# Changes to a nanobody against calcium and integrin-binding protein 1

The surface of calcium and integrin-binding protein 1 covered by the nanobody was formed by several helices and their neighbouring loops. It mixed hydrophobic side chains with many acidic and a few basic ones.

Target sequence: MGQKCSQFTEEELQDYQDLTYFTKKEVLQVHNKFKVLAPEKVGHNRNAKLPMNKVLQYPELRVNPFGDRICKIFSSSHDGDCTFEDFLDMMSVFCEAAPTAVKAEHAFRIFDFDGDDMLGVADLREVIDRLIGPHRLTDLEMAHLVQNILAEADLDDDGALSFAEFEHVVDKSPDFSSVFKIHL

Starting nanobody: QVQLQESGGGLVQAGGSLRLSCATSTHSFRLSNTAWFRQAPGKEREFVAVLGPVKGSTDYANSVKNRFTISRDNAKNTVYLQMNSLKPEDTAVYYCAAVRRLTGLRPAEYYDNWGQGTQVTVSS

Modelled complex:
């Protein structure tokens, strides 16, 4: 007997393919990566919800300075705990096949720590703090950096970035997308 | 040609309830992120609720949390917004919007299919 039964129906695989940048085979590969994070839970229940600390054990999330934010943005319960569908969406958005515009849309949500659909001074400070890691800027250095970003990007001069203004920044900065790439 | 059709709006007293419906013959809500937005006179359109495709994850604006519930009936291809404990601040034109993606974003610019809107008026 040569073939294993799929854990998903053909209709489910078709739905996932239609809604992601993955083929059906790639959807199954992502499921295997999700299962490795908690084999006992996922092996018994393909609808299992993994706690954020398990999801963050995925190598490319573990090393990402925004890993917790990524989990929270894609988490259907908004606590960073992820079902397979949450994880699949995360992997799809940040795979190489996904357009940069799609990645920018999700990055804006990741950077919007206070959830007001604008990237204000506090959001930009938090982003910079996470990117520089253990190195610390003085308050003056941080203020100058934030002001320089706003001076280059804030087309409406309102002290915060809209998504449109943020997208403009991303178009000018080819290094942006490297922060969010996730390989299968 | 209108692809999404809202219904169920009207006048209601504060503390009352309404259920809005969003229907279409040209889209599958099972495969769509479907959201409700609202716009009060003189204000920008604001996010209210979103329902994801397939298993139907939900997200809500803080101002409506625990009062509004978004849901879907796949057999009728219809999305609902159940609005309870209504307040005068909820008075607005309510719009249904959809996009063919696994997760939805809160900004209205993400959505490419819109209904015409239905008026909800909450009297004090």
């Amino acid at each position: 007997m040569g073939q294993k039964c799929s854990q998903f129906t053909e209709e489910e695989l078709q739905d996932y393919q239609d809604l992601t940048y993955f083929t059906k085979k790639e959807v199954l590969q992502v499921h295997n990566k999700f299962k490795v994070l908690a084999p006992e839970k996922v092996g018994h229940n393909r609808n299992a919800k993994l706690p954020m600390n398990k999801v963050l054990q995925y190598p490319e999330l573990r090393v990402n300075p925004f890993g917790d934010r990524i989990c929270k943005i894609f988490s259907s319960s908004h606590d960073g705990d992820c079902t397979f569908e949450d994880f699949l969406d995360m992997m799809s958005v940040f795979c190489e096949a996904a357009p940069t515009a799609v990645k920018a849309e999700h990055a804006f949500r990741i950077f919007d720590f206070d959830g007001d659909d604008m990237l204000g001074v506090a959001d930009l400070r938090e982003v910079i703090d996470r990117l520089i890691g253990p190195h610390r800027l003085t308050d003056l250095e941080m203020a100058h950096l934030v002001q320089n970003i706003l001076a280059e990007a804030d087309l409406d001069d309102d002290g915060a970035l809209s998504f449109a203004e943020f997208e403009h920044v991303v178009d000018k900065s080819p290094d942006f997308s490297s922060v969010f790439k996730i390989h299968l | 040609q209108v692809q999404l059709q809202e219904s169920g709006g009207g006048l209601v007293q504060a503390g009352g309830s309404l259920r809005l419906s969003c229907a279409t013959s040209t889209h599958s809500f099972r495969l769509s992120n479907t959201a409700w937005f609202r716009q009060a006179p003189g204000k920008e359109r604001e996010f209210v609720a979103v329902l994801g495709p397939v298993k139907g994850s939900t997200d809500y604006a803080n101002s409506v949390k625990n009062r509004f519930t978004i849901s879907r009936d796949n057999a009728k291809n219809t999305v609902y917004l159940q609005m309870n404990s209504l307040k005068p601040e909820d008075t607005a034109v309510y719009y249904c919007a959809a996009v063919r993606r696994l997760t939805g974003l809160r900004p209205a610019e993400y959505y490419d299919n819109w209904g015409q809107g239905t008026q909800v008026t909450v009297s004090s």

All structures were computed, and every reported effect reflects a predicted rating of the interface, not a measurement. Residues are numbered sequentially along each chain, not by an antibody scheme. Each design was compared with the template, the best design up to that point. The first template was the starting nanobody, which had no reliable placement on the target.

## Design 1: p.Arg101Trp

Binder Arg101, in CDR3, had no assignable contacts. Its replacement by tryptophan was predicted to be deleterious and was dropped. The placement remained uncertain, leaving no contacts to explain the loss.

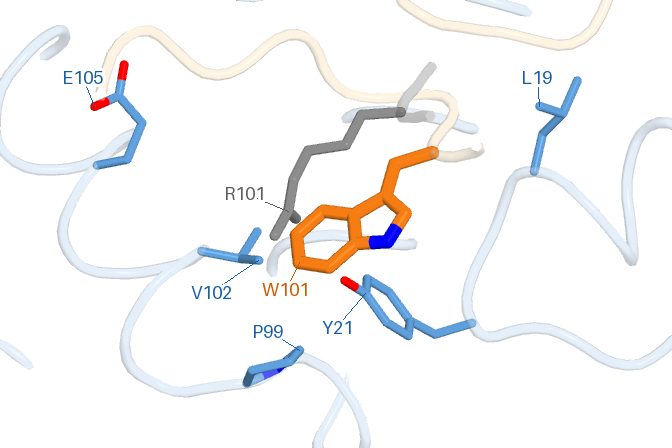
The p.Arg101Trp change near target Leu19, Tyr21 and Val102, with the old side chain gray, the new one orange and target residues blue. These views use one predicted model apiece and draw its polar contacts as dashes; some don't hold up in repeat predictions, and the text doesn't count them.

## Design 2: p.Tyr110Arg

Tyr110, also in the binder's CDR3, had no known partner. With arginine there, the design scored level with the template, which was kept. Arg110 packed against target Glu105 and formed a salt bridge with it, but this charge pairing brought no net gain.

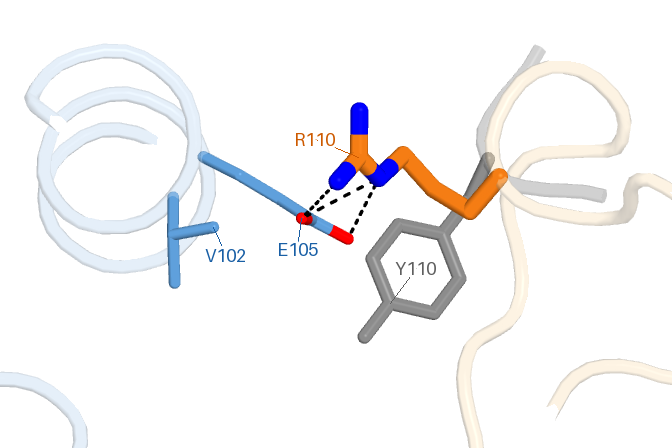
The p.Tyr110Arg change beside target Val102 and Glu105.

## Design 3: p.Thr103Ser/p.Gly104Ala

Neither of these adjacent CDR3 residues had defined contacts. Removing a methyl group from one and adding one to the other was predicted to be neutral. The binder still did not settle on the target, and the pair was not adopted.

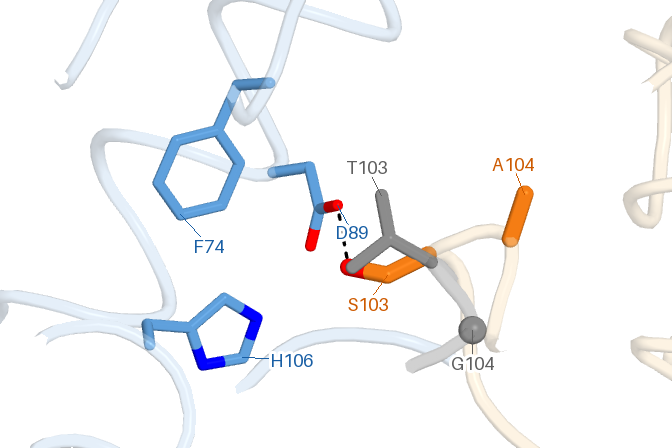
The p.Thr103Ser/p.Gly104Ala changes with target Phe74, Asp89 and His106.

## Design 4: p.Leu102Ser

The partners of binder Leu102, in CDR3, could not yet be identified. Serine came out behind in the prediction, so leucine stayed. Losing hydrophobic surface may have mattered, although no dependable pose was available to show it.

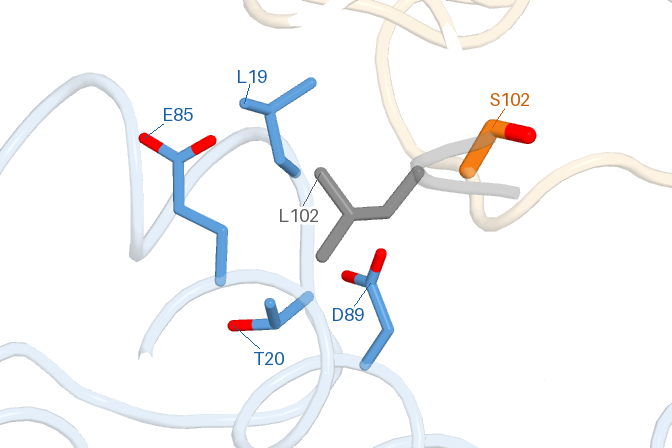
The p.Leu102Ser change near target Leu19, Thr20, Glu85 and Asp89.

## Design 5: p.Arg30Ile

Binder Arg30 lay in CDR1, without established contacts. Isoleucine was predicted to destabilize the complex and was discarded. The still uncertain pose offered no explanation.

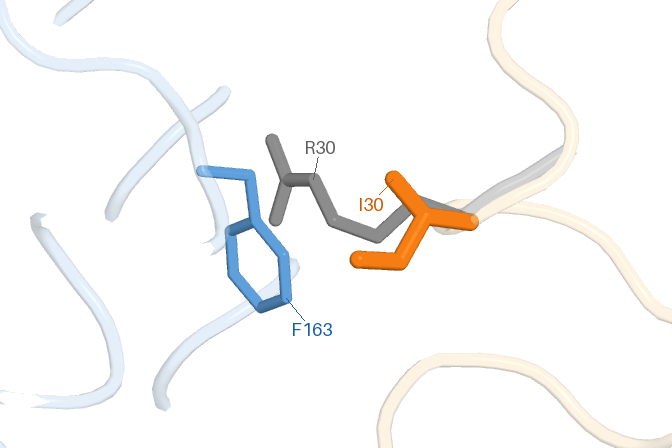
The p.Arg30Ile change near target Phe163, with the old binder superposed on the new pose.

## Design 6: p.Thr103Leu

Binder Thr103 likewise had no resolved partners. The leucine variant scored below the template and was set aside. It had no reliable placement, so a cost from losing the hydroxyl or adding bulk remained conjecture.

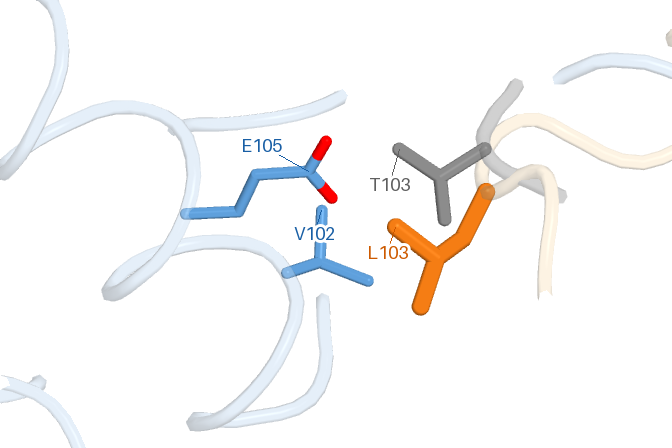
The p.Thr103Leu change near target Val102 and Glu105, with the old binder superposed on the new pose.

## Design 7: p.Val54Lys/p.Tyr110Leu

Neither Val54 in CDR2 nor Tyr110 in CDR3 had defined contacts. With both replaced, the modelled interface improved greatly, and this design became the template.

The binder now held a well-defined position. Its Lys54 formed salt bridges with target Asp86 and Asp89, hydrogen-bonded to the backbone of target Phe74 and packed against target Glu85 and Asp89. Binder Leu110 rested on target Ala101 and Val102. A positive charge plausibly suited the acidic cluster, and leucine the small hydrophobic patch, but this design could not separate their contributions.

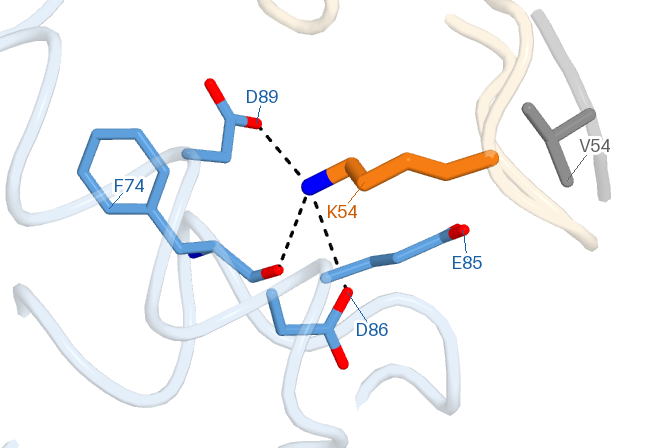
The p.Val54Lys change with target Phe74, Glu85, Asp86 and Asp89, with the old binder superposed on the new pose.

## Design 8: p.Gly52Ala

Binder Gly52, in CDR2, made no consistent contact with the target. Alanine was predicted to be deleterious and was not retained. It made no steady contact either, but binder Lys54 left target Phe74, Glu85 and Asp86 and reached target Asp15 and Leu19. The added methyl group may have altered the loop's shape and redirected the lysine.

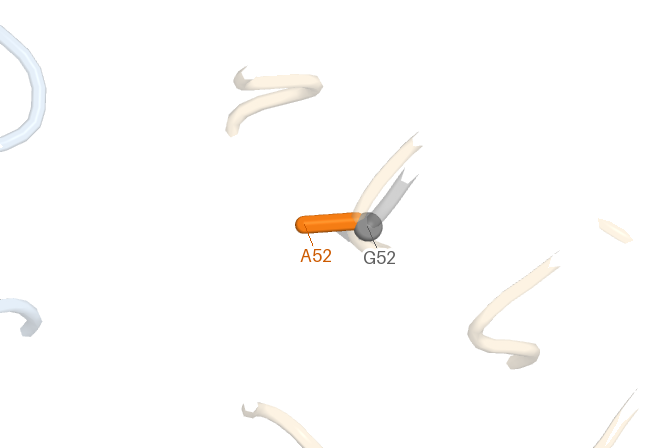
The p.Gly52Ala change, with no target residue close enough to be drawn.

## Design 9: p.Pro107Glu

Binder Pro107, in CDR3, packed against target Glu105 and Phe163. The glutamate variant came out far behind in the prediction and was dropped. The defined pose was lost, probably because a carboxylate was ill suited to an aromatic ring flanked by target Glu105 and Glu167.

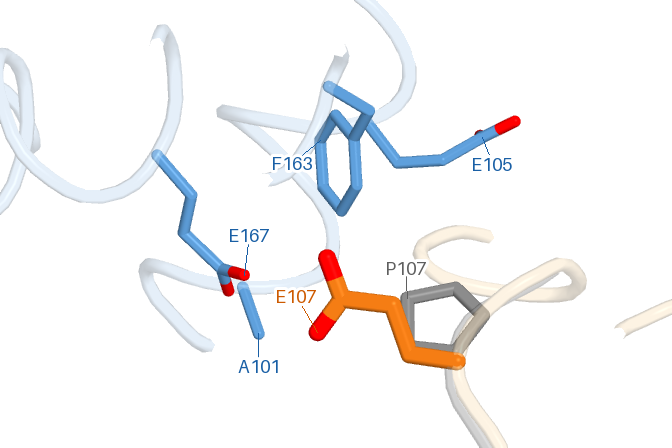
The p.Pro107Glu variant superposed on the earlier pose, with target Ala101, Glu105, Phe163 and Glu167.

## Design 10: p.Arg101Gly

In the template, binder Arg101 packed against and hydrogen-bonded to target Tyr21. Glycine was predicted to be neutral, and the template stood. Gly101 only grazed target Leu19, while binder Lys54 and Thr103 lost packing against target Asp89 and Val93, respectively. The arginine side chain therefore seemed dispensable in this background.

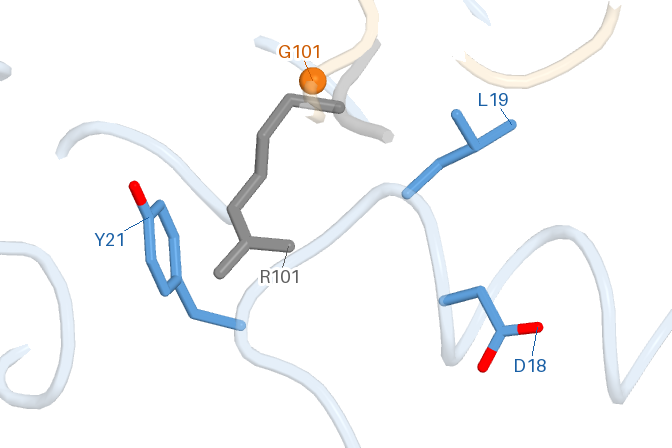
The p.Arg101Gly change with target Asp18, Leu19 and Tyr21.

## Design 11: p.Gly104Gln

Binder Gly104 lay in marginal contact with target Glu105, His106 and Arg109. Glutamine was predicted to stabilize the complex and was carried forward. The new hydrogen bond to target Arg109 came from the backbone of Gln104, so the gain may have reflected a better loop conformation more than any side-chain pairing.

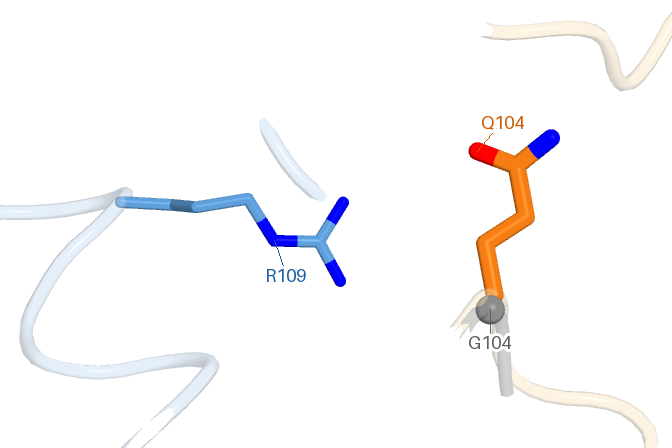
The p.Gly104Gln change beside target Arg109.

## Design 12: p.Ser57Arg/p.Leu110Arg

Binder Ser57, in CDR2, brushed target Ser76, and binder Leu110 lightly touched target Ala101. With two arginines, the modelled interface deteriorated sharply, and both were discarded. No reliable pose remained. Crowding at position 57 or lost hydrophobic contact at 110 could have been responsible, although arginine at 110 had been neutral in the starting background.

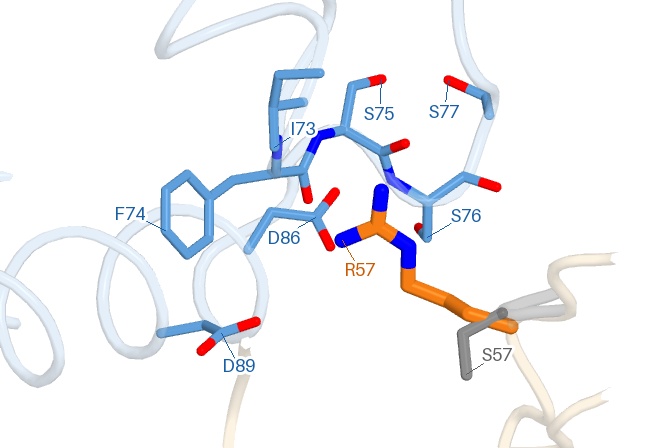
The p.Ser57Arg variant superposed on the earlier pose, with target residues Ile73 to Ser77, Asp86 and Asp89.

## Design 13: p.Leu105Arg

Binder Leu105, in CDR3, made only glancing contact with target Val102, Glu105 and His106. Arginine scored far below the template and was not kept. The binder lost its defined placement, perhaps because a long cationic side chain fitted poorly between hydrophobic Val102 and basic Arg109 of the target.

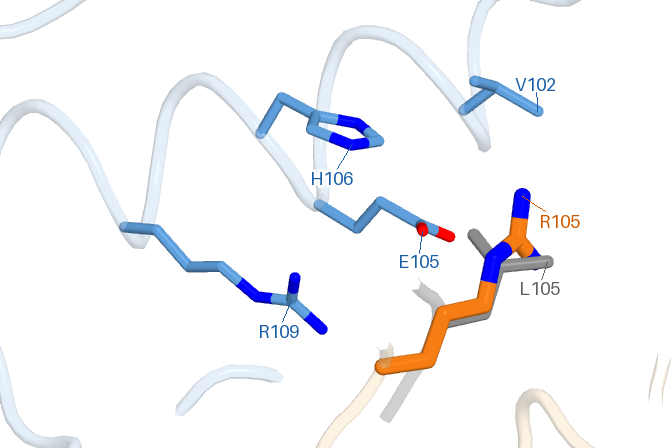
The p.Leu105Arg change with target Val102, Glu105, His106 and Arg109.

## Design 14: p.Pro53Ala/p.Lys54Val

In the binder's CDR2, Pro53 had no steady partner, whereas Lys54 engaged target Phe74, Glu85, Asp86 and Asp89. The pair of changes was predicted to be strongly deleterious, leaving the template in place.

Ala53 stayed clear of the target, and Val54 kept only the packing against target Glu85. Binder Lys55 took over the bonds to target Phe74 and Asp89, evidently without making up the loss. Removing the charge at 54 was a likely cause, though the loss of proline could also have contributed.

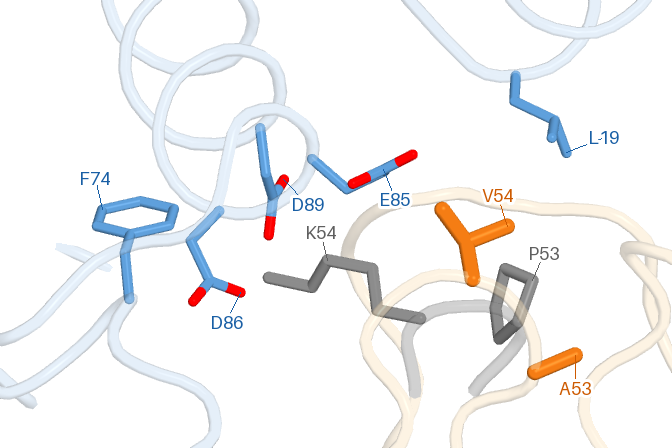
The p.Pro53Ala/p.Lys54Val changes with target Leu19, Phe74, Glu85, Asp86 and Asp89.

## Design 15: p.Pro107Leu

Binder Pro107 still rested on target Glu105 and Phe163. Leucine came out ahead in the prediction and entered the template.

Leu107 preserved both packing contacts, and its backbone hydrogen-bonded to target Glu105, as did that of binder Arg106. Binder Arg101 gained a bond to the backbone of target Thr20, and framework Asn62 switched from target Gly115 to Asp117. Unlike proline, leucine has a backbone NH to donate, and unlike glutamate it is nonpolar. That combination probably suited this site.

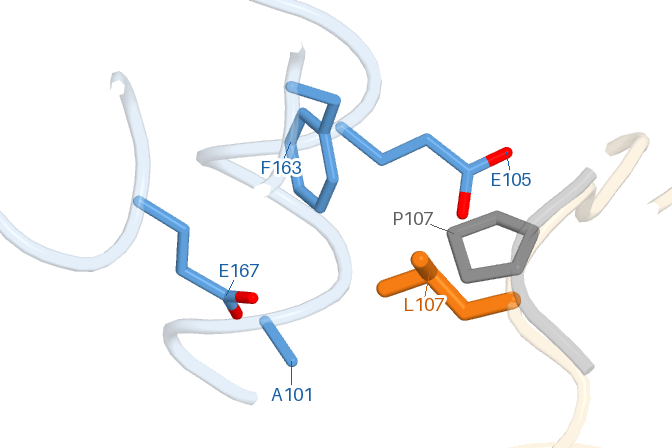
The p.Pro107Leu change with target Ala101, Glu105, Phe163 and Glu167.

## Design 16: p.Pro53Ala

Binder Pro53, which had no persistent target contact, was here changed alone. The design scored below the template, so proline stayed. Ala53 found no partner, but binder Lys54 shifted toward target Tyr16 and a salt bridge with Glu85, losing its Phe74 bond, Asp86 bridge and Asp89 packing. The rigid proline may have helped to aim the lysine.

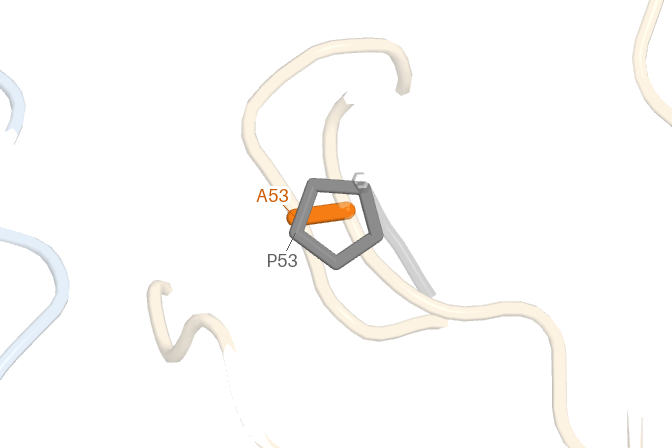
The p.Pro53Ala change, with no target residue near enough to be shown.

## Design 17: p.Gly52Ala/p.Gln104Gly

Binder Gly52 had no steady contact, while the backbone of binder Gln104 hydrogen-bonded to target His106 and Arg109. The combination was predicted to be neutral and was not adopted.

Gly104 only skimmed the target, and Ala52 stayed apart from it. Binder Lys54 moved toward target Tyr16 and Leu19, while binder Lys55 took over the bond to target Phe74. Designs 8 and 11 had suggested a cost for each change, and the contacts did not explain why none appeared.

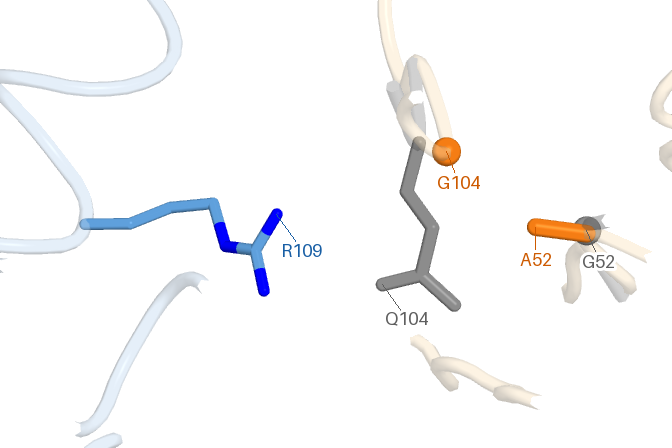
The p.Gly52Ala/p.Gln104Gly changes, with target Arg109 drawn.

## Design 18: p.Gln104Ala/p.Leu105Gly

Binder Gln104 bonded through its backbone to target His106 and Arg109, and binder Leu105 packed on target Val102. Shortening both was predicted to destabilize the complex severely, and the template was retained.

Ala104 kept only the Arg109 bond, and Gly105 no longer packed on Val102. Binder Asn62 lost its bond to target Asp117, and binder Arg101 its bonds to target Asp18 and Thr20. Lost packing and a more flexible CDR3 may have loosened the wider interface, but neither change was tested alone.

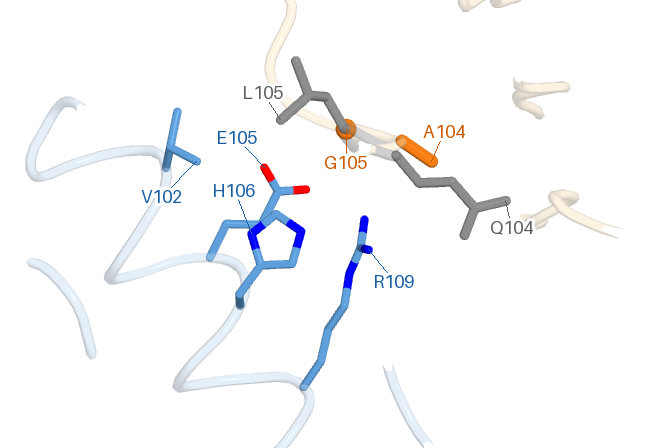
The p.Gln104Ala/p.Leu105Gly changes with target Val102, Glu105, His106 and Arg109.

## The best design and the target's preferences

Design 15 was the best overall, carrying p.Val54Lys/p.Gly104Gln/p.Pro107Leu/p.Tyr110Leu. It scored far above the starting nanobody, with a confidently predicted interface.

Final nanobody: QVQLQESGGGLVQAGGSLRLSCATSTHSFRLSNTAWFRQAPGKEREFVAVLGPKKGSTDYANSVKNRFTISRDNAKNTVYLQMNSLKPEDTAVYYCAAVRRLTQLRLAELYDNWGQGTQVTVSS

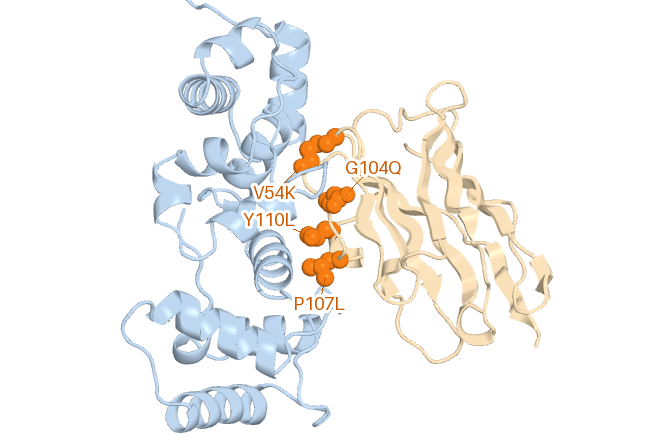
The whole final complex, with the target pale blue, the binder pale orange and side chains that differ from the start as orange spheres.

In CDR2, the predictions favored lysine at binder position 54, facing target Asp86 and Asp89. They also favored keeping binder Gly52 and Pro53, which appeared to orient it, although alanine at 52 was tolerated in one combination.

CDR3 carried much of the remaining interface. Binder Leu102 packed among target Leu19, Thr20, Leu88 and Asp89, and binder Thr103 hydrogen-bonded to target Asp89 and His106. The predictions favored glutamine over glycine at 104 and leucines at 105, 107 and 110, against target Val102 and Phe163, though the leucine at 110 was never tested alone. Binder Asp59 and Arg106 added salt bridges to target Arg109 and Asp117, respectively, but were not varied.

The predictions most strongly disfavored glutamate at binder position 107 and arginine at 105, along with the paired changes that removed Lys54, shortened residues 104 and 105, or put arginines at 57 and 110. Despite the acidic surface, they favored positive charge only at particular sites, and nonpolar side chains where the target was hydrophobic.